Mutations in a nanobody directed at a bacterial antitoxin

The starting design was a 112-residue nanobody that sat against a helical surface of its target, a bacterial antitoxin. All structures and binding outcomes described here came from computational prediction, and none was measured. Residues are numbered sequentially along each chain, not by an antibody scheme.

Target sequence: MVDVDLIKKKLVQLREYKKQINEFKNITLNQYTNDWKTQRTIERTLQIMVESCLDIANHIISDSSFRLPNNSADTFRILSENKILPNKLMNELIRMVQFRNFIVHNYERIDGSIVTNILKKKLIVFDKFSLQIIKYLKFK

Starting nanobody: EVQLVESGGGLVQAGGSLRLSCVASGITISNEPMAWYRQPPGNERDWVATIYGGSTLYADSVKGRFTVSRDNAKNTLYLQMNSLEPEDTATYYCWDAWPNIWGQGTLVTVSS

In silico complex, binder last:
């Protein structure tokens, strides 16, 4: 049985993280590259946001007895297979998992232009995910 | 205590427009995920649109014709319905996700 209170808590946290990261929406590549404290803040906050989406997806998969995921990206494929996420959003979330994997594995050459593009153009992905999860919860 | 009250339904000719309102009392809706659903006569309740924060999601059948919005000062959710079709005939309900409450519904009838 899906734990709605857990998912609500995660979605509320995700919205707060998005509000916080929005303070950096207009950061320039130069500003990002030249401030290690800002780099860490942005990267860690984006990592936590992706992990919140993964946590919600894994909870739904477990409670719904869907097939077991082969990896983190596969969690979103499973939600799309079961009509919870449209394919376009699934692919956007998979790209976010790839970005999170770069952060987690301490890739020294994270391209700052990827980060600034995420901040400028891709944060909406988290809102889209939240809306689809809310729609799914009412259906259940 | 906590109530959602829909209004603005009625009879309208195909191609016309209506704006539905959902006034909340006993709760502040400014940060709530809210949605509109509709129940056509003799059918199940269908999802129409969801709003959360500044983001919206629409059913394919209404996309481009309906707009959900919120006025936080009036604690009111709106559904602007344009280019209405007979298939839009239904009782329309607003829903607040976190307390899981529904309004009483407002009937929209679209004539040919």
């Amino acid at each position: 049985m899906v734990d709605v209170d857990l998912i609500k808590k995660k979605l509320v946290q995700l919205r707060e993280y998005k509000k916080q990261i929005n303070e950096f929406k207009n950061i320039t590549l130069n500003q990002y590259t030249n401030d290690w404290k800002t780099q860490r803040t942005i990267e860690r906050t984006l990592q936590i946001m992706v992990e919140s989406c993964l946590d919600i997806a894994n909870h739904i998969i477990s409670d719904s007895s869907f097939r077991l995921p082969n990896n983190s990206a596969d969690t979103f494929r499973i939600l799309s297979e079961n009509k919870i996420l449209p394919n376009k959003l699934m692919n956007e979330l998979i790209r976010m998992v790839q970005f999170r994997n770069f952060i987690v594995h301490n890739y020294e050459r994270i391209d700052g232009s990827i980060v600034t593009n995420i901040l400028k153009k891709k944060l909406i992905v988290f809102d889209k995910f939240s809306l689809q999860i809310i729609k799914y919860l009412k259906f259940k | 205590e906590v109530q959602l009250v829909e209004s603005g339904g009625g009879l309208v000719q195909a191609g016309g427009s209506l704006r539905l309102s959902c006034v909340a009392s006993g709760i502040t809706i400014s940060n709530e995920p809210m949605a509109w659903y509709r129940q056509p006569p003799g059918n199940e309740r269908d999802w129409v649109a969801t709003i959360y924060g500044g983001s919206t999601l629409y059913a394919d059948s209404v996309k481009g014709r309906f707009t959900v919005s919120r006025d936080n000062a009036k604690n009111t959710l709106y559904l602007q319905m344009n280019s209405l079709e007979p298939e839009d005939t239904a009782t329309y309900y607003c829903w607040d996700a976190w307390p899981n409450i529904w309004g009483q519904g407002t009937l929209v009838t679209v004539s040919s």

In the binder's CDR1 loop, Asn31 hydrogen-bonded to target Arg15 and Pro33 rested on target Ile134. In CDR2, Tyr52 lay against target Arg15, Ser130 and Ile134, while Thr50, Ser55 and Leu57 gathered around target Leu131, with Ser55 also hydrogen-bonding to target Asp127. In CDR3, Trp95 covered target Ile134 and Lys138, and Trp98 met target Lys8 and Leu11. From the framework, Trp47 reached target Lys135, and Tyr37 and Trp102 reached target Lys138.

Round 1. Leucine in place of the binder's Pro33 was predicted to diminish binding sharply. The proline ring had rested on target Ile134, whereas the variant could not be placed reliably. Leucine is also nonpolar, so the loss may reflect its greater reach or the removal of proline's restraint on the CDR1 backbone.

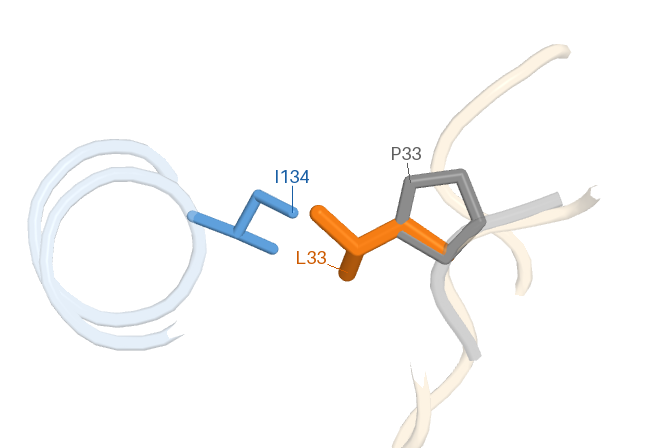
Leucine (orange) in place of Pro33 (gray), laid onto the earlier pose beside target Ile134 (blue). Dashes in these pictures mark polar contacts in a single prediction; the text goes by what most predictions agree on, which may be fewer bonds.

Round 2. With tyrosine in place of Leu57 in CDR2, the nanobody was predicted to bind far more weakly. Leucine had made a nonpolar contact with target Leu131, and no dependable binding arrangement emerged after the mutation. A long, rigid aromatic side chain may have fitted poorly against this part of the helix.

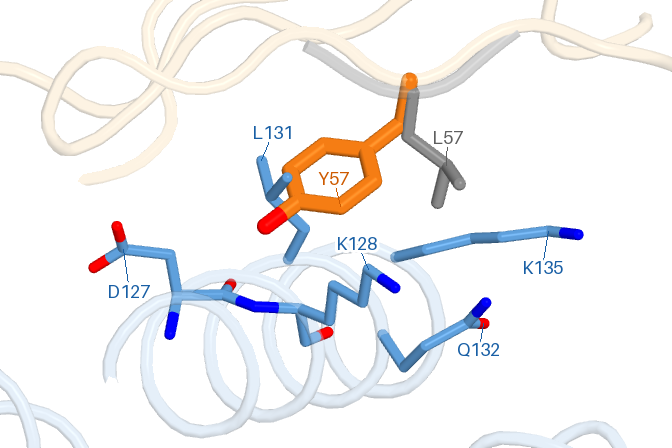
Tyrosine in place of Leu57, laid onto the earlier pose near target Leu131, Gln132 and Lys135.

Round 3. Aspartate in place of Trp95 in CDR3 had a strongly negative predicted effect. The indole had spanned target Ile134 and Lys138, and without it the binder's position was uncertain. Although aspartate can pair with lysine, it probably could not replace a broad surface suited to isoleucine and to the hydrocarbon stem of lysine.

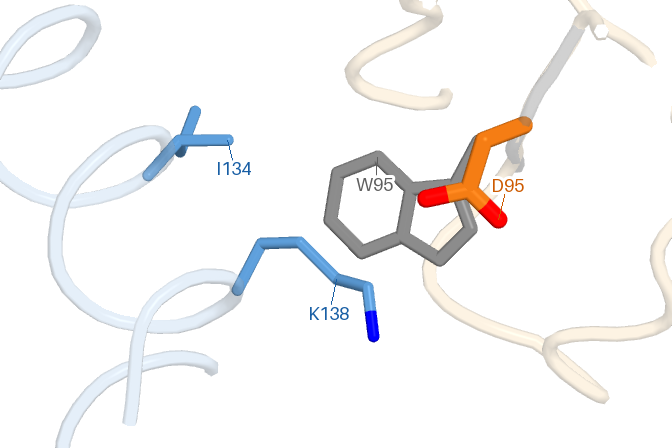
Aspartate in place of Trp95, laid onto the earlier pose with target Ile134 and Lys138.

Round 4. Alanine in place of Ser55 in CDR2 was predicted to boost binding. Serine had hydrogen-bonded to target Asp127 and touched Leu131, while alanine lay against Asp127 and Lys128. The backbone of binder Gly54 now bonded to Asp127, which may have made the hydroxyl dispensable. Binder Tyr52 also gained contact with target Leu131 and binder Leu57 with target Lys135, although framework Tyr37 left target Lys138. This variant became the current lead.

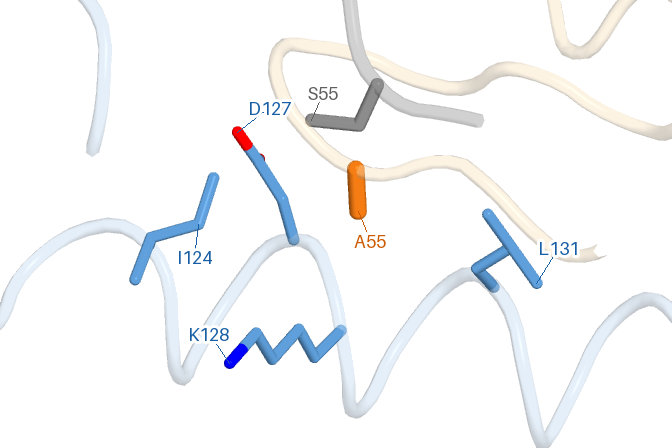
Alanine in place of Ser55, with target Ile124, Asp127, Lys128 and Leu131.

Round 5. Aspartate in place of Asn31 in CDR1 left predicted binding essentially unchanged. In the current lead the asparagine hydrogen-bonded to target Lys19, and aspartate turned that link into a salt bridge. The cost of drawing water away from the charges may have offset their attraction. The mutation was not carried forward.

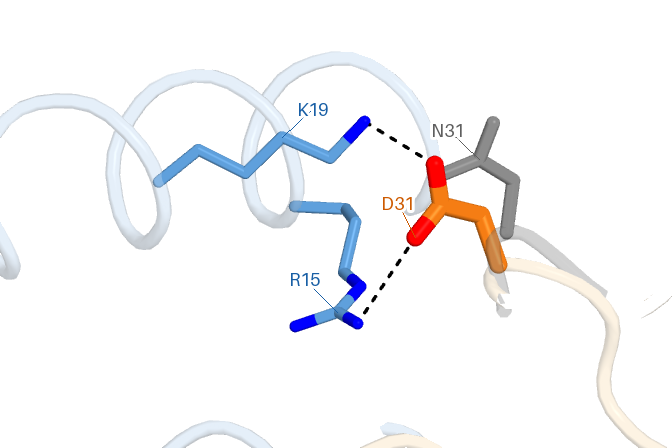
Aspartate in place of Asn31, with target Arg15 and Lys19.

Round 6. With proline in place of Gly53, the modelled interface deteriorated severely. This CDR2 glycine had only grazed target Arg15 and Asp127, yet the variant had no well-defined placement. Glycine allows backbone angles that proline forbids, so the mutation plausibly distorted the loop carrying Tyr52 and Ala55.

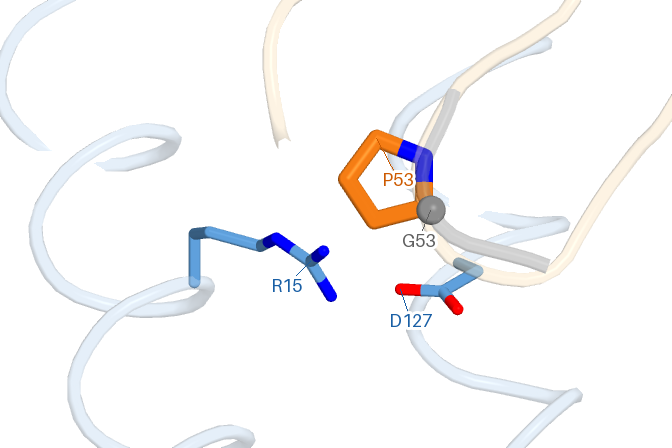
Proline in place of Gly53, laid onto the earlier pose near target Arg15 and Asp127.

Round 7. Asparagine in place of Tyr52 in CDR2 was predicted to diminish binding greatly. The ring had bridged two stretches of the target, touching Arg15 on one and Ser130, Leu131 and Ile134 on the other. The variant gave no trustworthy pose, probably because a short polar amide could not cover that area.

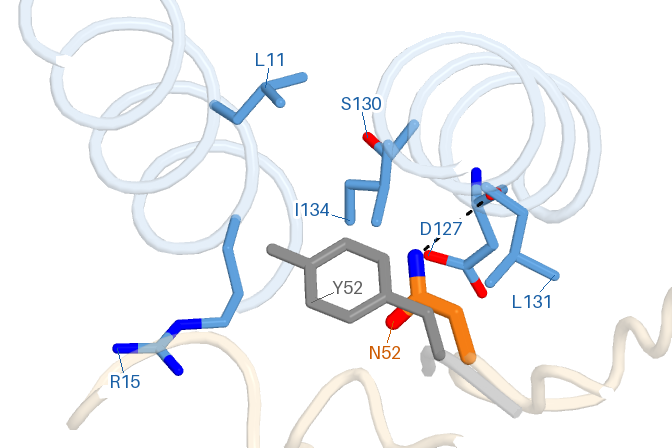
Asparagine in place of Tyr52, with target residues including Arg15, Ser130, Leu131 and Ile134.

Round 8. For asparagine in place of Trp98 in CDR3, the predicted effect was strongly negative. Tryptophan had lain against target Lys8, Leu11 and Ile134, and its removal left the binding geometry unresolved. This largely nonpolar patch appeared to need more hydrophobic surface than asparagine could supply.

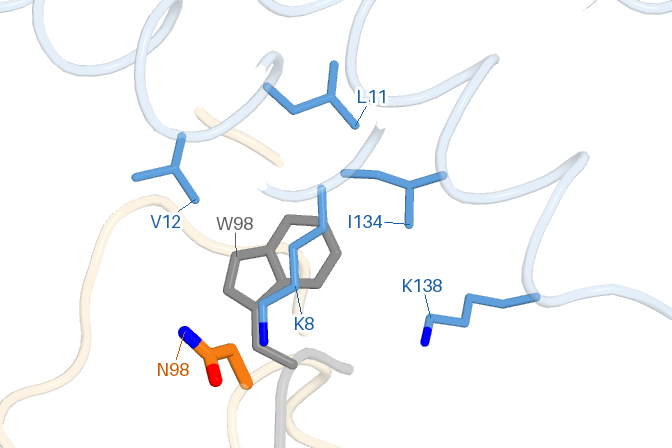
Asparagine in place of Trp98, laid onto the earlier pose near target Lys8, Leu11, Val12 and Ile134.

Round 9. A variant with valine in place of the binder's Ala55 was predicted to bind much more weakly. Alanine had fitted against target Asp127 and Lys128, but with valine the complex could not be modelled with confidence. Valine branches next to the backbone, and its extra methyl groups may have crowded the approach of CDR2 to the helix.

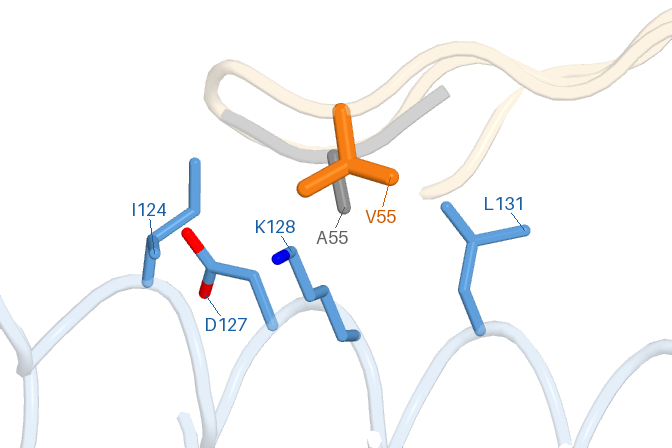
Valine in place of Ala55, with target Ile124, Asp127, Lys128 and Leu131.

Round 10. With tryptophan in place of Tyr52, the nanobody was predicted to bind more tightly. The larger ring kept target Arg15, Ser130 and Ile134, gave up Leu131, and extended to Leu11 and Val12. That wider nonpolar coverage was a likely source of the gain. Binder Tyr37, Leu57 and Trp95 picked up target Lys138, Gln132 and Ile134, respectively. In exchange, binder Gly54 lost its bond to target Asp127, and binder Ala55 and Leu57 parted from target Lys128 and Lys135. The design carrying Trp52 and Ala55 became the current lead.

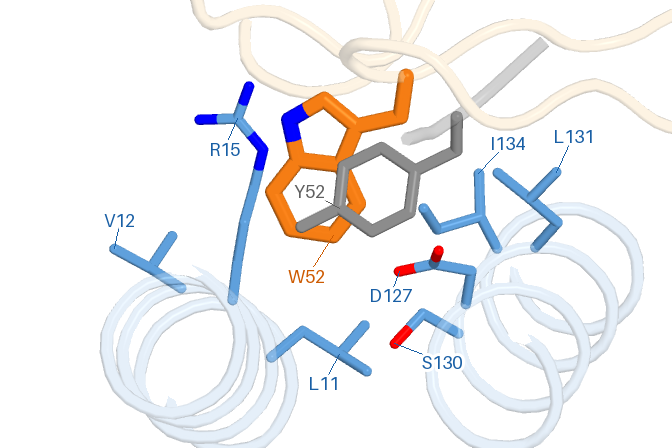
Tryptophan in place of Tyr52, with target residues including Leu11, Val12, Arg15, Ser130 and Ile134.

Round 11. Glycine in place of the binder's Leu57 caused the modelled interface to deteriorate badly. Leucine had leaned on target Leu131 and Gln132, and the variant found no convincing position. Removing the side chain presumably eliminated that packing and may also have made CDR2 more flexible.

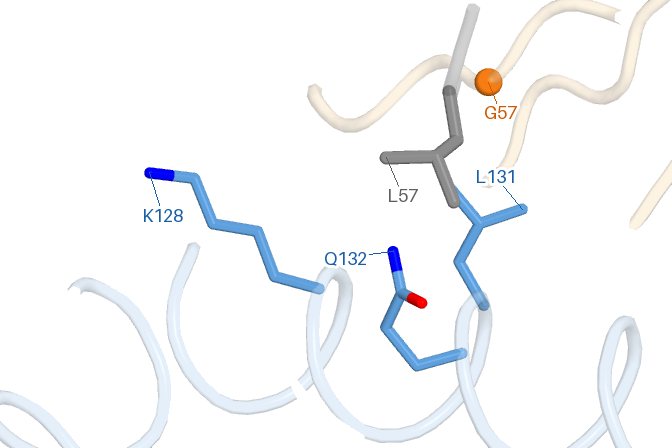
Glycine in place of Leu57, with target Lys128, Leu131 and Gln132.

Round 12. Isoleucine in place of the binder's Leu57 had a neutral predicted effect. It touched target Leu131 and Gln132 just as leucine had, suggesting that size and hydrophobicity mattered more here than the position of the branch. The current lead kept its leucine.

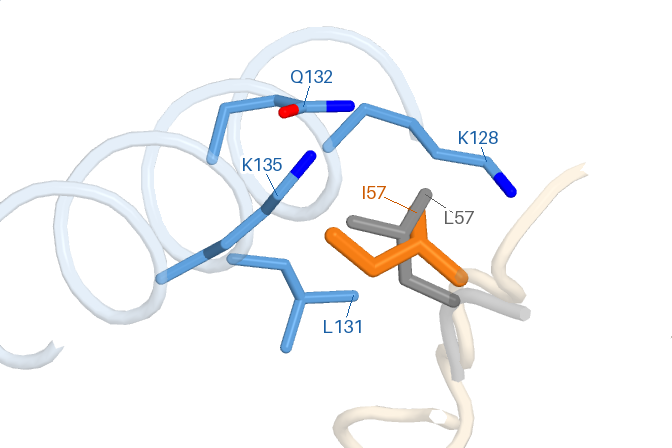
Isoleucine in place of Leu57, with target Lys128, Leu131, Gln132 and Lys135.

Round 13. Glutamate in place of Ser30 in CDR1 was predicted to diminish binding substantially. Serine had made no consistent contact, whereas the new residue formed a backbone hydrogen bond with target Arg15. Binder Trp52 gained target Leu131 and binder Trp98 gained target Phe139, but framework Tyr37 and Trp102 both withdrew from target Lys138. Those distant losses may have outweighed the additions.

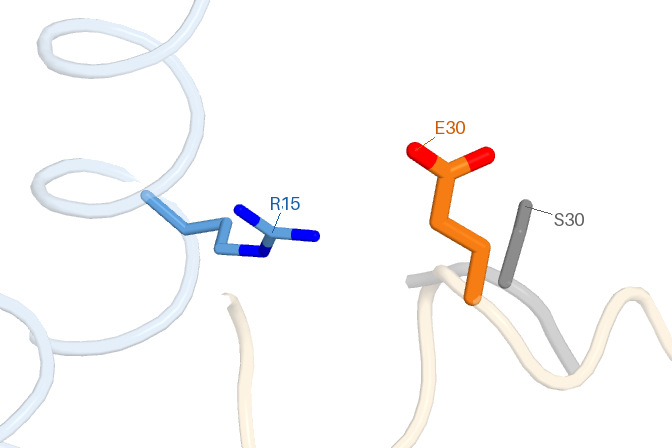
Glutamate in place of Ser30 near target Arg15, with the old binder laid onto the new pose.

Round 14. With glutamine in place of Trp95, the binder was predicted to bind far more weakly. Tryptophan had covered target Ile134 and Lys138, while glutamine merely brushed Lys138. Binder Trp102 also lost that lysine, and binder Leu57 lost target Gln132. New backbone bonds from binder Ser30 and Gly54 to target Arg15 and Asp127 did not compensate, nor did contact between binder Thr50 and target Leu131. As with aspartate, the missing aromatic surface was the probable cause.

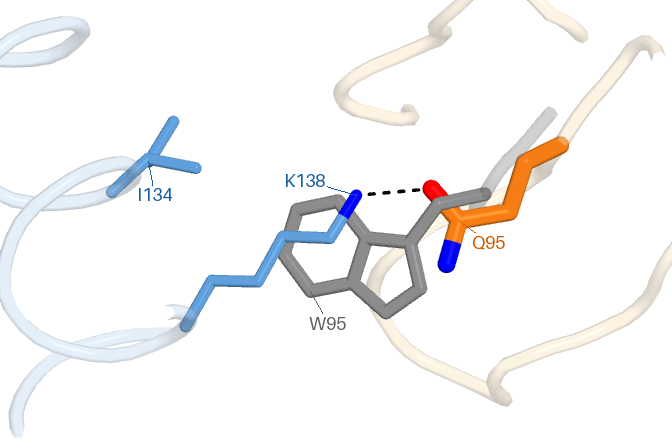
Glutamine in place of Trp95, with target Ile134 and Lys138.

Round 15. Tyrosine in place of Glu32 in CDR1 had a large negative predicted effect. Glutamate had no stable target partner and tyrosine only skimmed target Arg15, so local contacts did not explain the result. Elsewhere, CDR2 gained contacts with target Leu131 and Asp127, while binder Tyr37, Trp52 and Trp95 lost target Lys138, Leu11 and Ile134, respectively. The effect may therefore have been indirect.

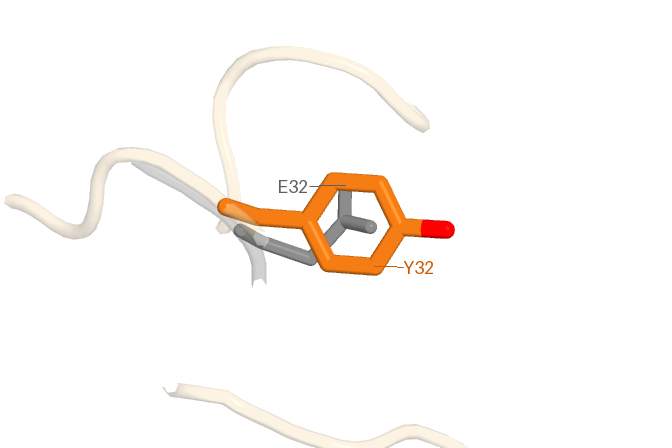
Tyrosine in place of Glu32, with no target residue near enough to be drawn.

Round 16. Aspartate in place of the binder's Leu57 was predicted to diminish binding greatly. Like leucine it touched target Leu131, and it added a hydrogen bond to Gln132 and a salt bridge to Lys135. Binder Ser30 and Gly54 gained backbone bonds too. However, binder Trp52 traded target Leu11 for Leu131, and binder Tyr37 and Trp95 lost target Lys138 and Ile134. The polar links apparently could not repay the lost packing and the cost of setting a charge against a nonpolar residue.

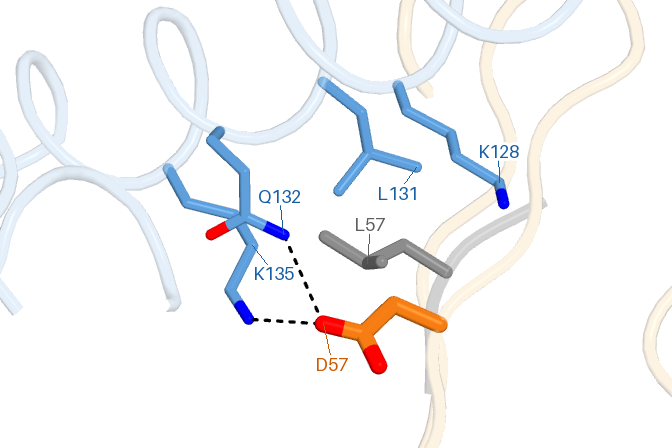
Aspartate in place of Leu57, with target Lys128, Leu131, Gln132 and Lys135.

Round 17. With tyrosine in place of Asn31 in CDR1, the modelled interface deteriorated sharply. Asparagine made only glancing contact with target Arg15 in the current lead. Tyrosine hydrogen-bonded to target Lys19, and the nanobody moved on the target. CDR2 gained contacts with target Leu131 and Asp127, but binder Trp95 left target Ile134, and framework Tyr37 and Trp102 left target Lys138. Since aspartate had been tolerated here in an earlier lead, the ring's bulk was a plausible cause.

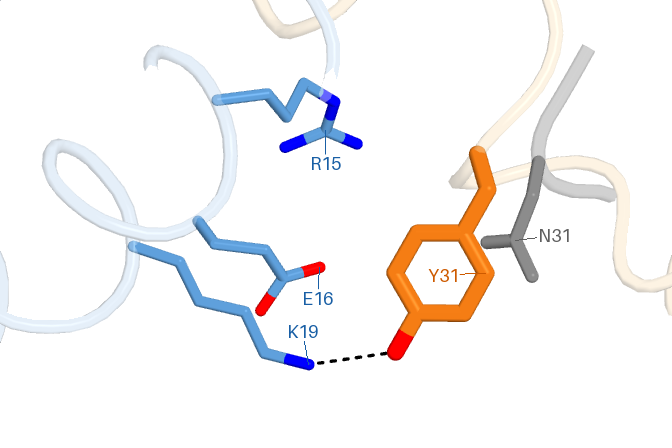
Tyrosine in place of Asn31, with target Arg15, Glu16 and Lys19.

Round 18. Tyrosine in place of the binder's Ala55 gave a design predicted to bind much more weakly. Alanine had touched target Asp127, and tyrosine reached Ile124, Lys128 and Leu131 as well. The wider contact did not itself explain the decline, but together with the valine result it suggested that this position suited only small side chains.

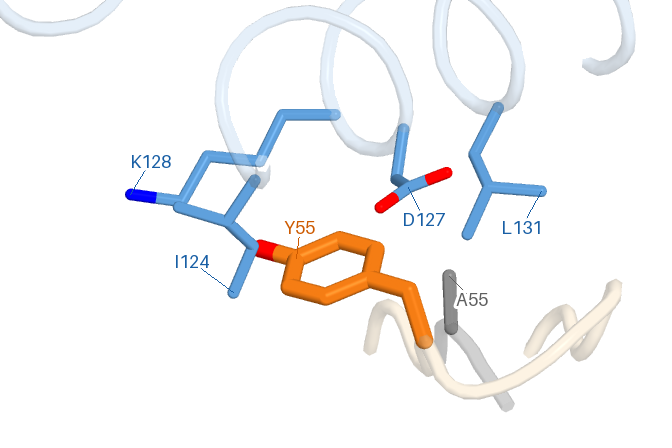
Tyrosine in place of Ala55, with target Ile124, Asp127, Lys128 and Leu131.

The best design overall was the lead from round 10, with tryptophan in place of Tyr52 and alanine in place of Ser55. It was predicted to bind far more tightly than the starting nanobody, although confidence in its modelled interface was only moderate.

Final nanobody: EVQLVESGGGLVQAGGSLRLSCVASGITISNEPMAWYRQPPGNERDWVATIWGGATLYADSVKGRFTVSRDNAKNTLYLQMNSLEPEDTATYYCWDAWPNIWGQGTLVTVSS

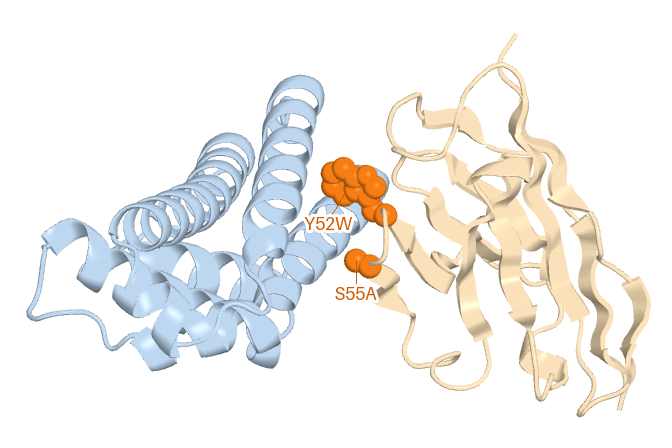
The final complex, with the target in pale blue, the binder in pale orange and the side chains that differ from the start as orange spheres.

Taken together, the predictions favored a binder that laid broad aromatic side chains across the target's helices. Binder Trp52 linked target Leu11, Val12 and Arg15 with Ser130 and Ile134, and binder Pro33, Trp95 and Trp98 converged on the same isoleucine. In CDR2, the preferred side chains were a small one at position 55, with alanine ahead of serine, and a medium aliphatic one at 57, either leucine or isoleucine. Framework aromatics, which were never mutated, completed the interface along target Lys135 and Lys138.

The predictions disfavored smaller polar residues at binder positions 52, 95 and 98, added bulk at 55, and glycine, tyrosine or aspartate at 57. They also disfavored proline at 53 and the larger side chains tried at 30 through 33. Extra hydrogen bonds and salt bridges were no reliable guide to predicted binding, and the favored design was the one that kept close packing on target Leu11, Ile134 and Lys138 together.